# Side-chain replacements in a nanobody against RbfA

The target is 30S ribosome-binding factor RbfA from Aquificota.

Target sequence: MARRSHKSEKVNEAIKRALSEIFLEELPPEAGNMITVLRVDTAKDLSKAEVYISSLKDTEKIVEELNQKSGYIRYLLGQKIKIRKLPELHFIHVPELPL

Starting nanobody, numbered sequentially along the chain: AVQLQASGGGFVQPGGSLRLSCAASGFTVSNYAMGWFRQAPGKEREFVSAIYILLGWTYYADSVKGRFTISRDNSKNTVYLQMNSLRAEDTATYYCARSKIGKRLGPNLRDNVDVWGQGTQVTVSS

A model of the two together, with the target as the first chain:
Amino acid sequence: MARRSHKSEKVNEAIKRALSEIFLEELPPEAGNMITVLRVDTAKDLSKAEVYISSLKDTEKIVEELNQKSGYIRYLLGQKIKIRKLPELHFIHVPELPL
Amino acid sequence: AVQLQASGGGFVQPGGSLRLSCAASGFTVSNYAMGWFRQAPGKEREFVSAIYILLGWTYYADSVKGRFTISRDNSKNTVYLQMNSLRAEDTATYYCARSKIGKRLGPNLRDNVDVWGQGTQVTVSS
Repeated sequence: MARRSHKSEKVNEAIKRALSEIFLEELPPEAGNMITVLRVDTAKDLSKAEVYISSLKDTEKIVEELNQKSGYIRYLLGQKIKIRKLPELHFIHVPELPL
Repeated sequence: AVQLQASGGGFVQPGGSLRLSCAASGFTVSNYAMGWFRQAPGKEREFVSAIYILLGWTYYADSVKGRFTISRDNSKNTVYLQMNSLRAEDTATYYCARSKIGKRLGPNLRDNVDVWGQGTQVTVSS
């Protein structure tokens, strides 16, 4: 059975990949708080993307700060991918357990 | 006009402390990676420390870890370098730096700097 949102899944993967690269570039090489982008769920109209985050520690505080800087992160995302509508980003913490 | 004004240098004995300040104008410091580099006579300018946009993470050269602390006061648009346990080899001109957008600062990453401050001299006499 074909998946419903082929374009949405491609956008999700593009955003996930770009955000992972942004975090690698923005963090010091030896930082103890590694940030992992687990999943991106983008609205069909591309207005909003929910970004699921885990980290080695303090994930809830990290997510709070990422949301405070979401405009800056969205700006960087726009430099890395070319989509017609760039969604607003909302970061959501996920407990640090393997899925 | 974008400017960085470094201050707080001086003469200090070994084991002493100094606090450098870098007042920024024309931009908001919390929107950039900010850092400090230093240059001793006859040597290349080298990385000392950085504070990053995301999470305010800090990064230090190995030679200053545990002795120097970088911090940021967004209300004063100012970056600081607290230098403790100073040694003769810390004698240098210290330069405040702003990164290019989306670039980090670190060793061998001087090309990522887009704005340099005027230097402030630190002399550790022994």

All structures and binding outcomes here are computed predictions, with no experiment behind them.

1. The predicted verdict on W57→Y is essentially unchanged binding. In the binder's CDR2 loop, W57 rests against target residues L27, P28, A31 and N33. Tyrosine keeps the first three, suggesting that a smaller ring covers this mostly nonpolar patch about as well. A salt bridge from binder framework residue K65 to target E30 also disappears, at no clear net cost. W57 stays.

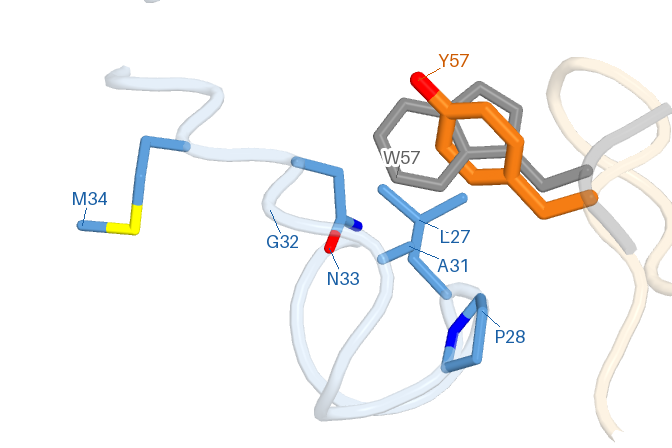
W57→Y beside target L27, P28, A31 and N33, with the old side chain in gray, the new one in orange and target residues in blue. In every panel, a dashed line is a polar contact in that particular model; the discussion ignores those that don't recur across predictions.

2. With L54→G in CDR2, the binder is predicted to bind the target less readily. Leucine lies against target F23, E26 and I73, whereas the glycine variant cannot be placed reliably. Removing the side chain probably gives up useful hydrophobic packing and may also loosen the loop, so L54 is kept.

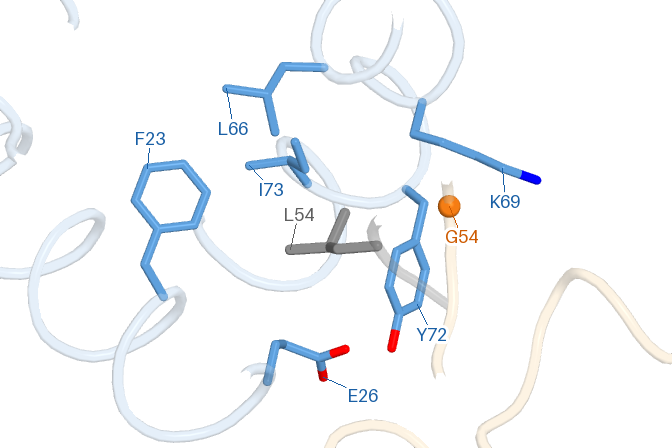
L54→G laid onto the earlier design's pose, among target F23, E26, Y72 and I73.

3. This variant pairs S30→T in CDR1 with L55→T in CDR2, and in the model it appears to impair binding. Beforehand, S30 has a backbone hydrogen bond to target K69, and L55 meets target I62 and E65. The new arrangement is uncertain. A short, polar threonine may be a poor substitute for leucine, but either replacement could be responsible, and neither is retained.

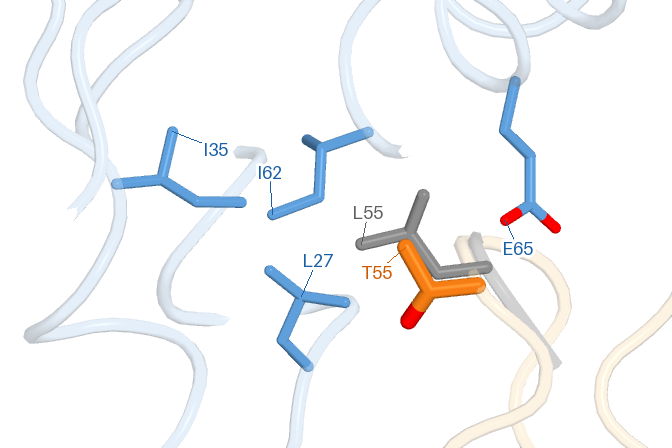
L55→T with target L27, I35, I62 and E65.

4. For L55→Q, predicted binding to the target is lower. No dependable structure shows what becomes of leucine's contacts with target I62 and E65. Glutamine has enough length but ends in a polar amide, so a reasonable inference is that this site prefers a hydrophobic side chain. The starting sequence remains the best design so far.

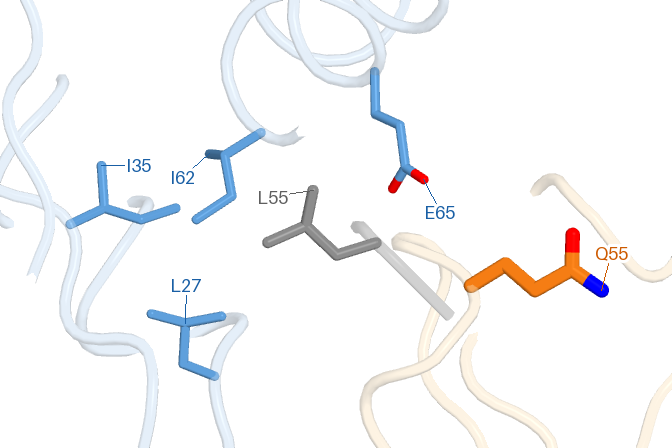
L55→Q superimposed on the earlier design's pose, near target L27, I35, I62 and E65.

5. The modeled complex with I53→A in CDR2 is likely tighter than with the best design so far. Isoleucine leans on target Y72, while alanine instead makes a backbone hydrogen bond to target K69. Binder N31 also gains a backbone hydrogen bond to Y72. Trimming the side chain plausibly lets the loops settle where these bonds can form. A53 is carried forward.

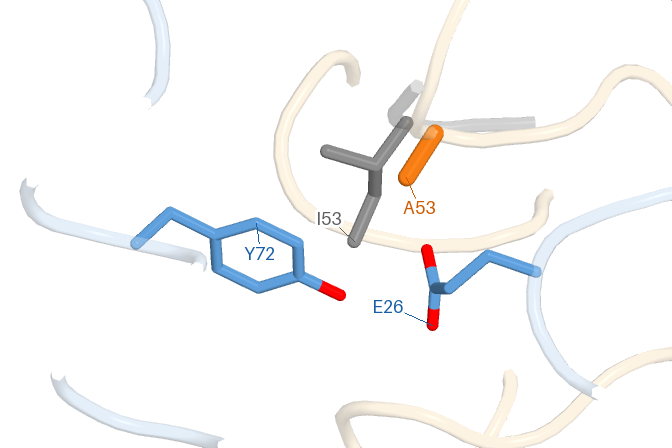
I53→A next to target E26 and Y72.

6. All told, the G102→S variant is expected to bind more weakly. This CDR3 glycine only grazes target E25, E26, Y72 and L76, and serine brushes the same residues except Y72. Binder L54 even gains a contact with target L27, so the contacts do not readily explain the decline. The loop may need glycine's small size or backbone freedom, and G102 stays.

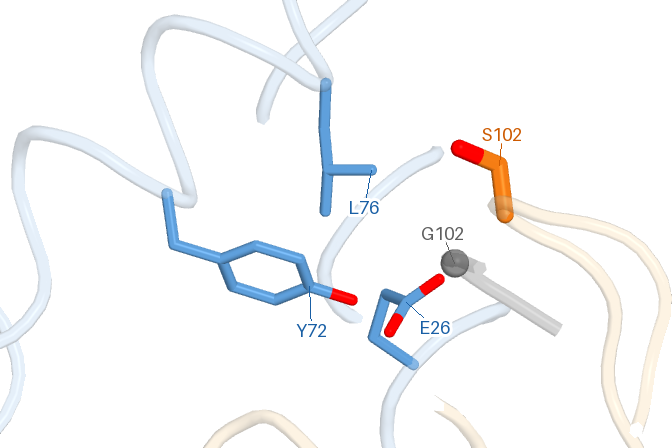
G102→S with target E26, Y72 and L76.

7. The computed verdict on A53→L is reduced binding. Alanine has its backbone hydrogen bond to target K69, but the leucine variant yields no trustworthy placement. Both leucine and isoleucine fare worse than alanine here, which suggests that bulk interferes with the close approach of CDR2. A53 is retained.

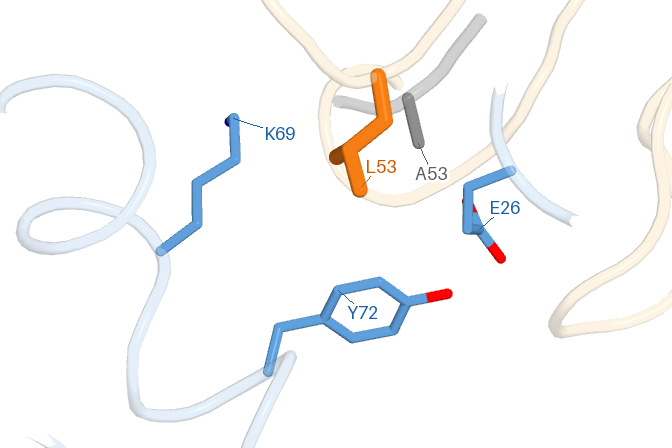
A53→L alongside target E26, K69 and Y72.

8. Given G102→Q, the binder is predicted to engage the target less readily. Glycine sits lightly against target E25, E26, Y72 and L76, and where glutamine would sit is unclear. Since both a short and a long polar side chain lose to glycine, space or loop shape probably matters more than extra hydrogen-bonding groups. The replacement is dropped.

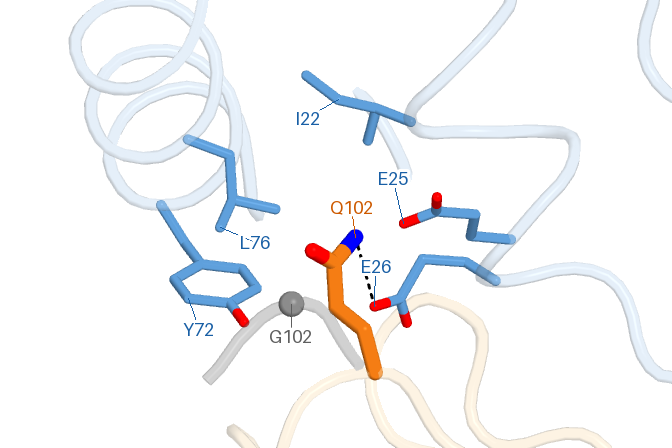
G102→Q amid target I22, E25, E26, Y72 and L76.

9. Modeled here are S30→A and Y59→V, which together appear to leave binding about the same. Alanine preserves the hydrogen bond to target K69, as a backbone bond needs no serine hydroxyl. In CDR2, Y59 covers target P28, P29 and E30, while valine reaches only P28. Gains elsewhere may compensate: binder G102 forms a backbone hydrogen bond to target E26, and binder R104 meets target P29. Neither replacement is adopted.

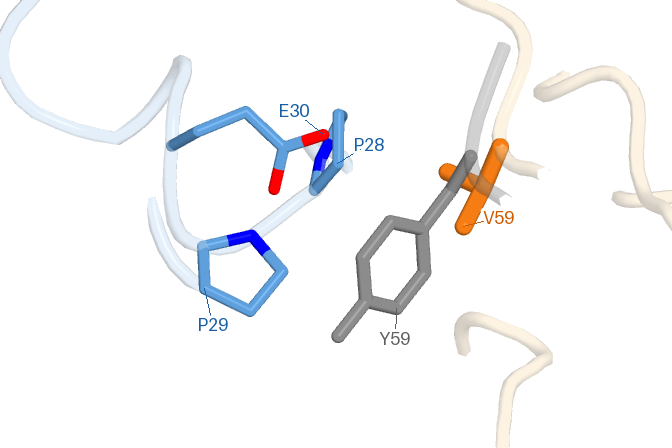
Y59→V beside target P28, P29 and E30.

10. For L55→W, predicted binding holds roughly steady. In the best design so far, leucine's packing is limited to target E65. Tryptophan spreads across target F23, L27, I35, I62, E65 and L66, and hydrogen-bonds to the backbone of I62. This hydrophobic site seems able to accept a large ring, though the contacts do not explain why filling it brings no benefit. L55 stays.

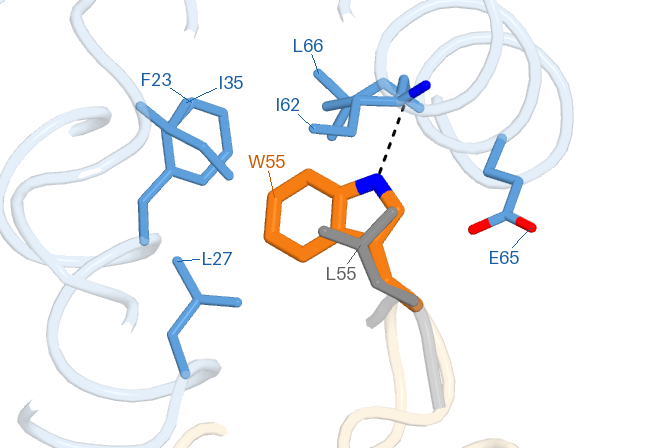
L55→W among target F23, L27, I35, I62, E65 and L66.

11. The complex bearing L54→H is predicted to be far looser than with the best design so far. Leucine is by now surrounded by target F23, E26, L66, K69, Y72 and I73, while the histidine variant has no well-defined binding position. A flat, polar ring probably suits this largely hydrophobic pocket poorly. Together with the glycine result, that argues for nonpolar bulk here, and L54 is kept.

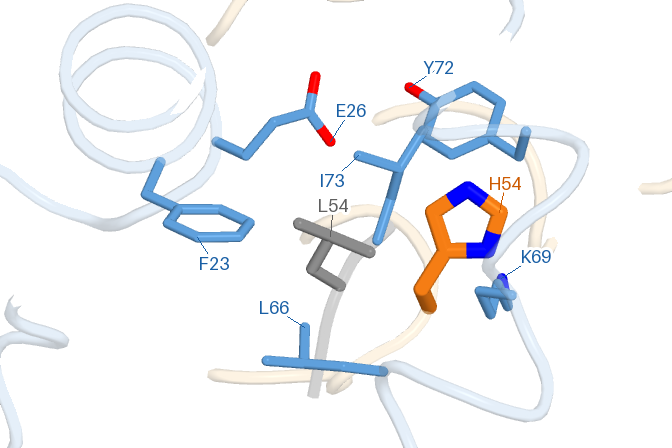
L54→H laid onto the earlier design's pose, with target F23, E26, L66, K69, Y72 and I73.

12. Overall, the variant with S30→W and Y52→S is predicted to bind more strongly. Tryptophan only skims target K69, losing the backbone hydrogen bond. In CDR2, Y52 lies across target E26, L27 and P28, whereas serine touches E26 and hydrogen-bonds to it. Binder A53 and L55 gain backbone hydrogen bonds to E26 as well, and binder R104 gains one to target E25, although binder Y59 loses contact with target P29. Removing the tyrosine ring may let the loop gather around the glutamate, but the two effects cannot be separated. Both replacements are carried forward.

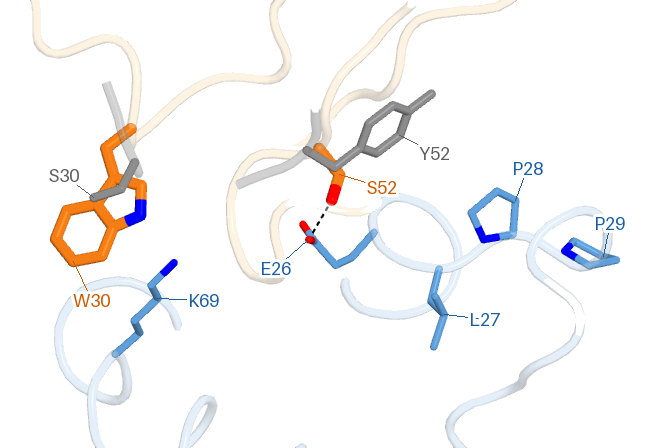
Y52→S and S30→W with target E26, L27, P28, P29 and K69.

13. The verdict on Y59→H with G102→F is greatly reduced predicted binding. Both original residues make only glancing contact, Y59 with target E30 and G102 with target E25 and L76, and the variant cannot be positioned with confidence. Trouble from a bulky phenylalanine would fit the other results at position 102, though histidine may contribute too. Both are discarded.

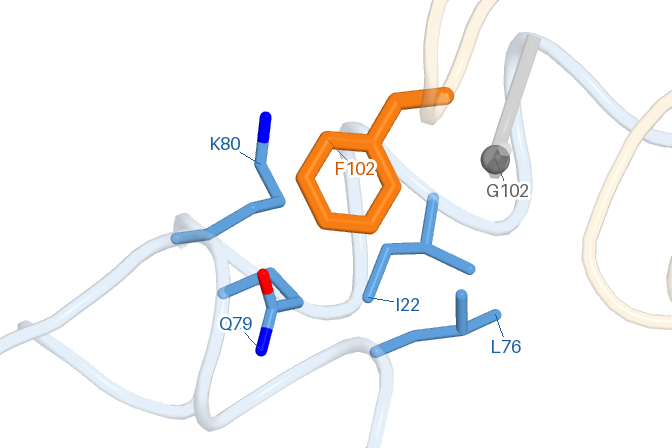
G102→F near target I22, L76, Q79 and K80.

14. Carrying N31→S in CDR1, the binder is expected to bind the target less readily. Asparagine nestles against target Y72 and makes a backbone hydrogen bond to it, while serine hardly reaches it. In CDR3, binder I101 also loses its contact with target Y75. Asparagine may help seat both loops along this target helix, and it stays.

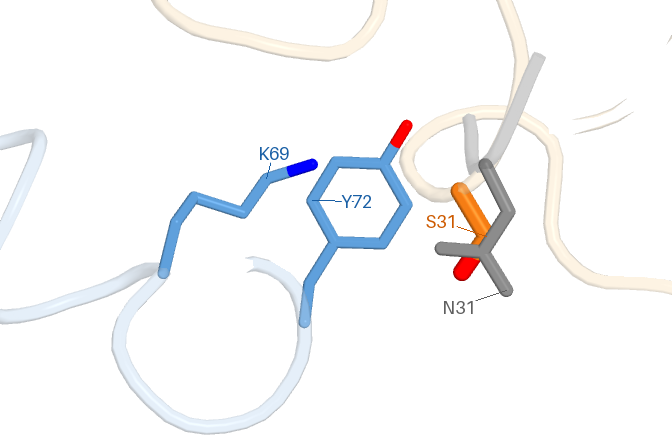
N31→S next to target K69 and Y72.

15. This variant combines N31→I with K103→N, and in the model it appears to impair binding severely. Beforehand, N31 has its packing and backbone bond with target Y72, and K103 in CDR3 just brushes target E25. The variant's own contacts cannot be read reliably. Branched isoleucine may fit poorly at Y72, and losing lysine removes a positive charge near an acidic patch, but neither effect is isolated. The pair is set aside.

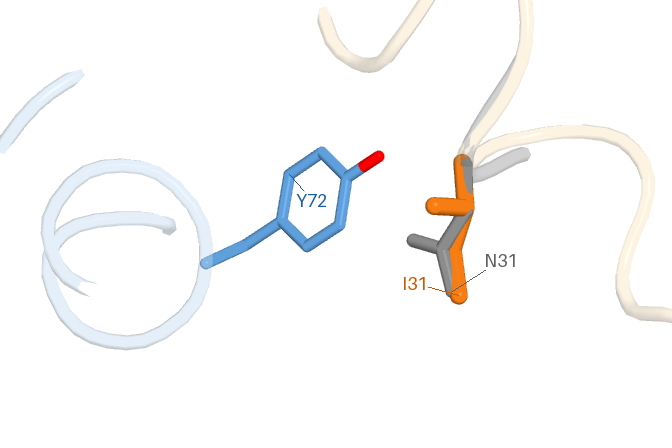
N31→I superimposed on the earlier design's pose, beside target Y72.

16. For W57→I, predicted binding to the target is higher. Tryptophan contacts target L27 and A31, while isoleucine contacts P28 and A31. Binder A53 now rests on target Y72, binder G102 gains a backbone hydrogen bond to target E26, and binder K103 forms a salt bridge with target E25. In exchange, E26 loses its packing and hydrogen bond with binder S52 and its backbone bond with A53. Since tyrosine makes little difference here in the starting design, a compact, nonaromatic side chain may be what lets the loops resettle. I57 is kept.

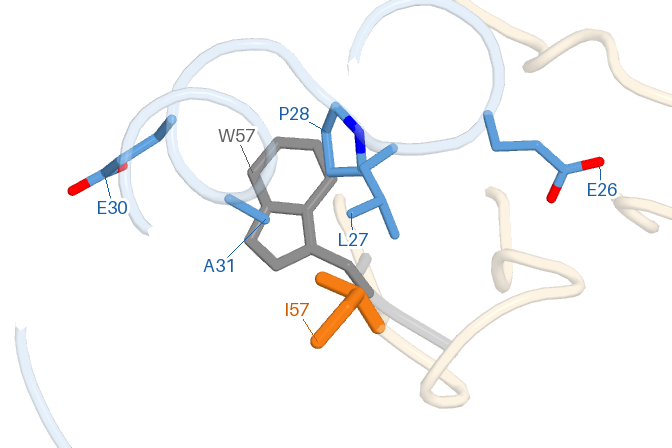
W57→I with target E26, L27, P28, E30 and A31.

The best design overall carries S30→W, Y52→S, I53→A and W57→I. It ranks far above the start in predicted binding, and its interface is modeled with confidence.

Final sequence: AVQLQASGGGFVQPGGSLRLSCAASGFTVWNYAMGWFRQAPGKEREFVSAISALLGITYYADSVKGRFTISRDNSKNTVYLQMNSLRAEDTATYYCARSKIGKRLGPNLRDNVDVWGQGTQVTVSS

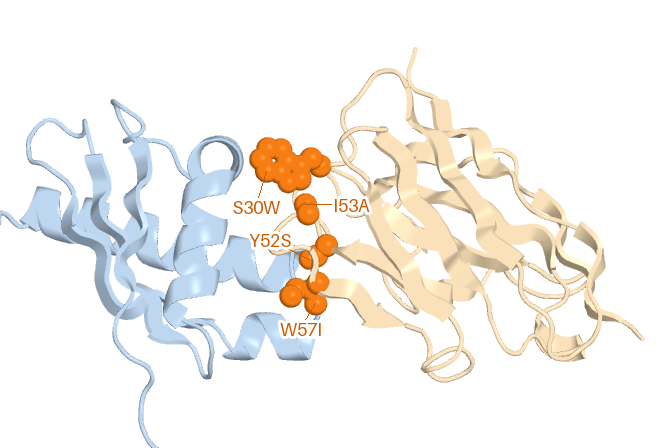
The whole final complex, with the target in pale blue, the binder in pale orange and the side chains that differ from the start as orange spheres.

The predictions favor a hydrophobic center in the binder's CDR2. L54 sits among target F23, E26, Y72 and I73, and both glycine and histidine fare worse there. L55 covers target L27, I62, E65 and L66, a site that tolerates tryptophan but disfavors glutamine. Around them, smaller side chains do well: alanine at 53, isoleucine at 57 against target P28 and A31, and serine at 52, which is supported only in combination with W30.

The other loops add backbone hydrogen bonds, packing and charge. In CDR1, W30 meets target K69 and N31 meets target Y72, where asparagine is preferred to serine. In CDR3, I101 lies on target Y72 and Y75, while G102, K103 and R104 engage the target's acidic E25 and E26. Positive charge plausibly suits that patch, though no variant tests it alone.

The modeled results argue against bulk at binder position 53, polar residues at 54 or 55, and adding a side chain at 102. They favor a close fit between the loops and RbfA, and a larger side chain that simply touches more of the target does not necessarily improve predicted binding.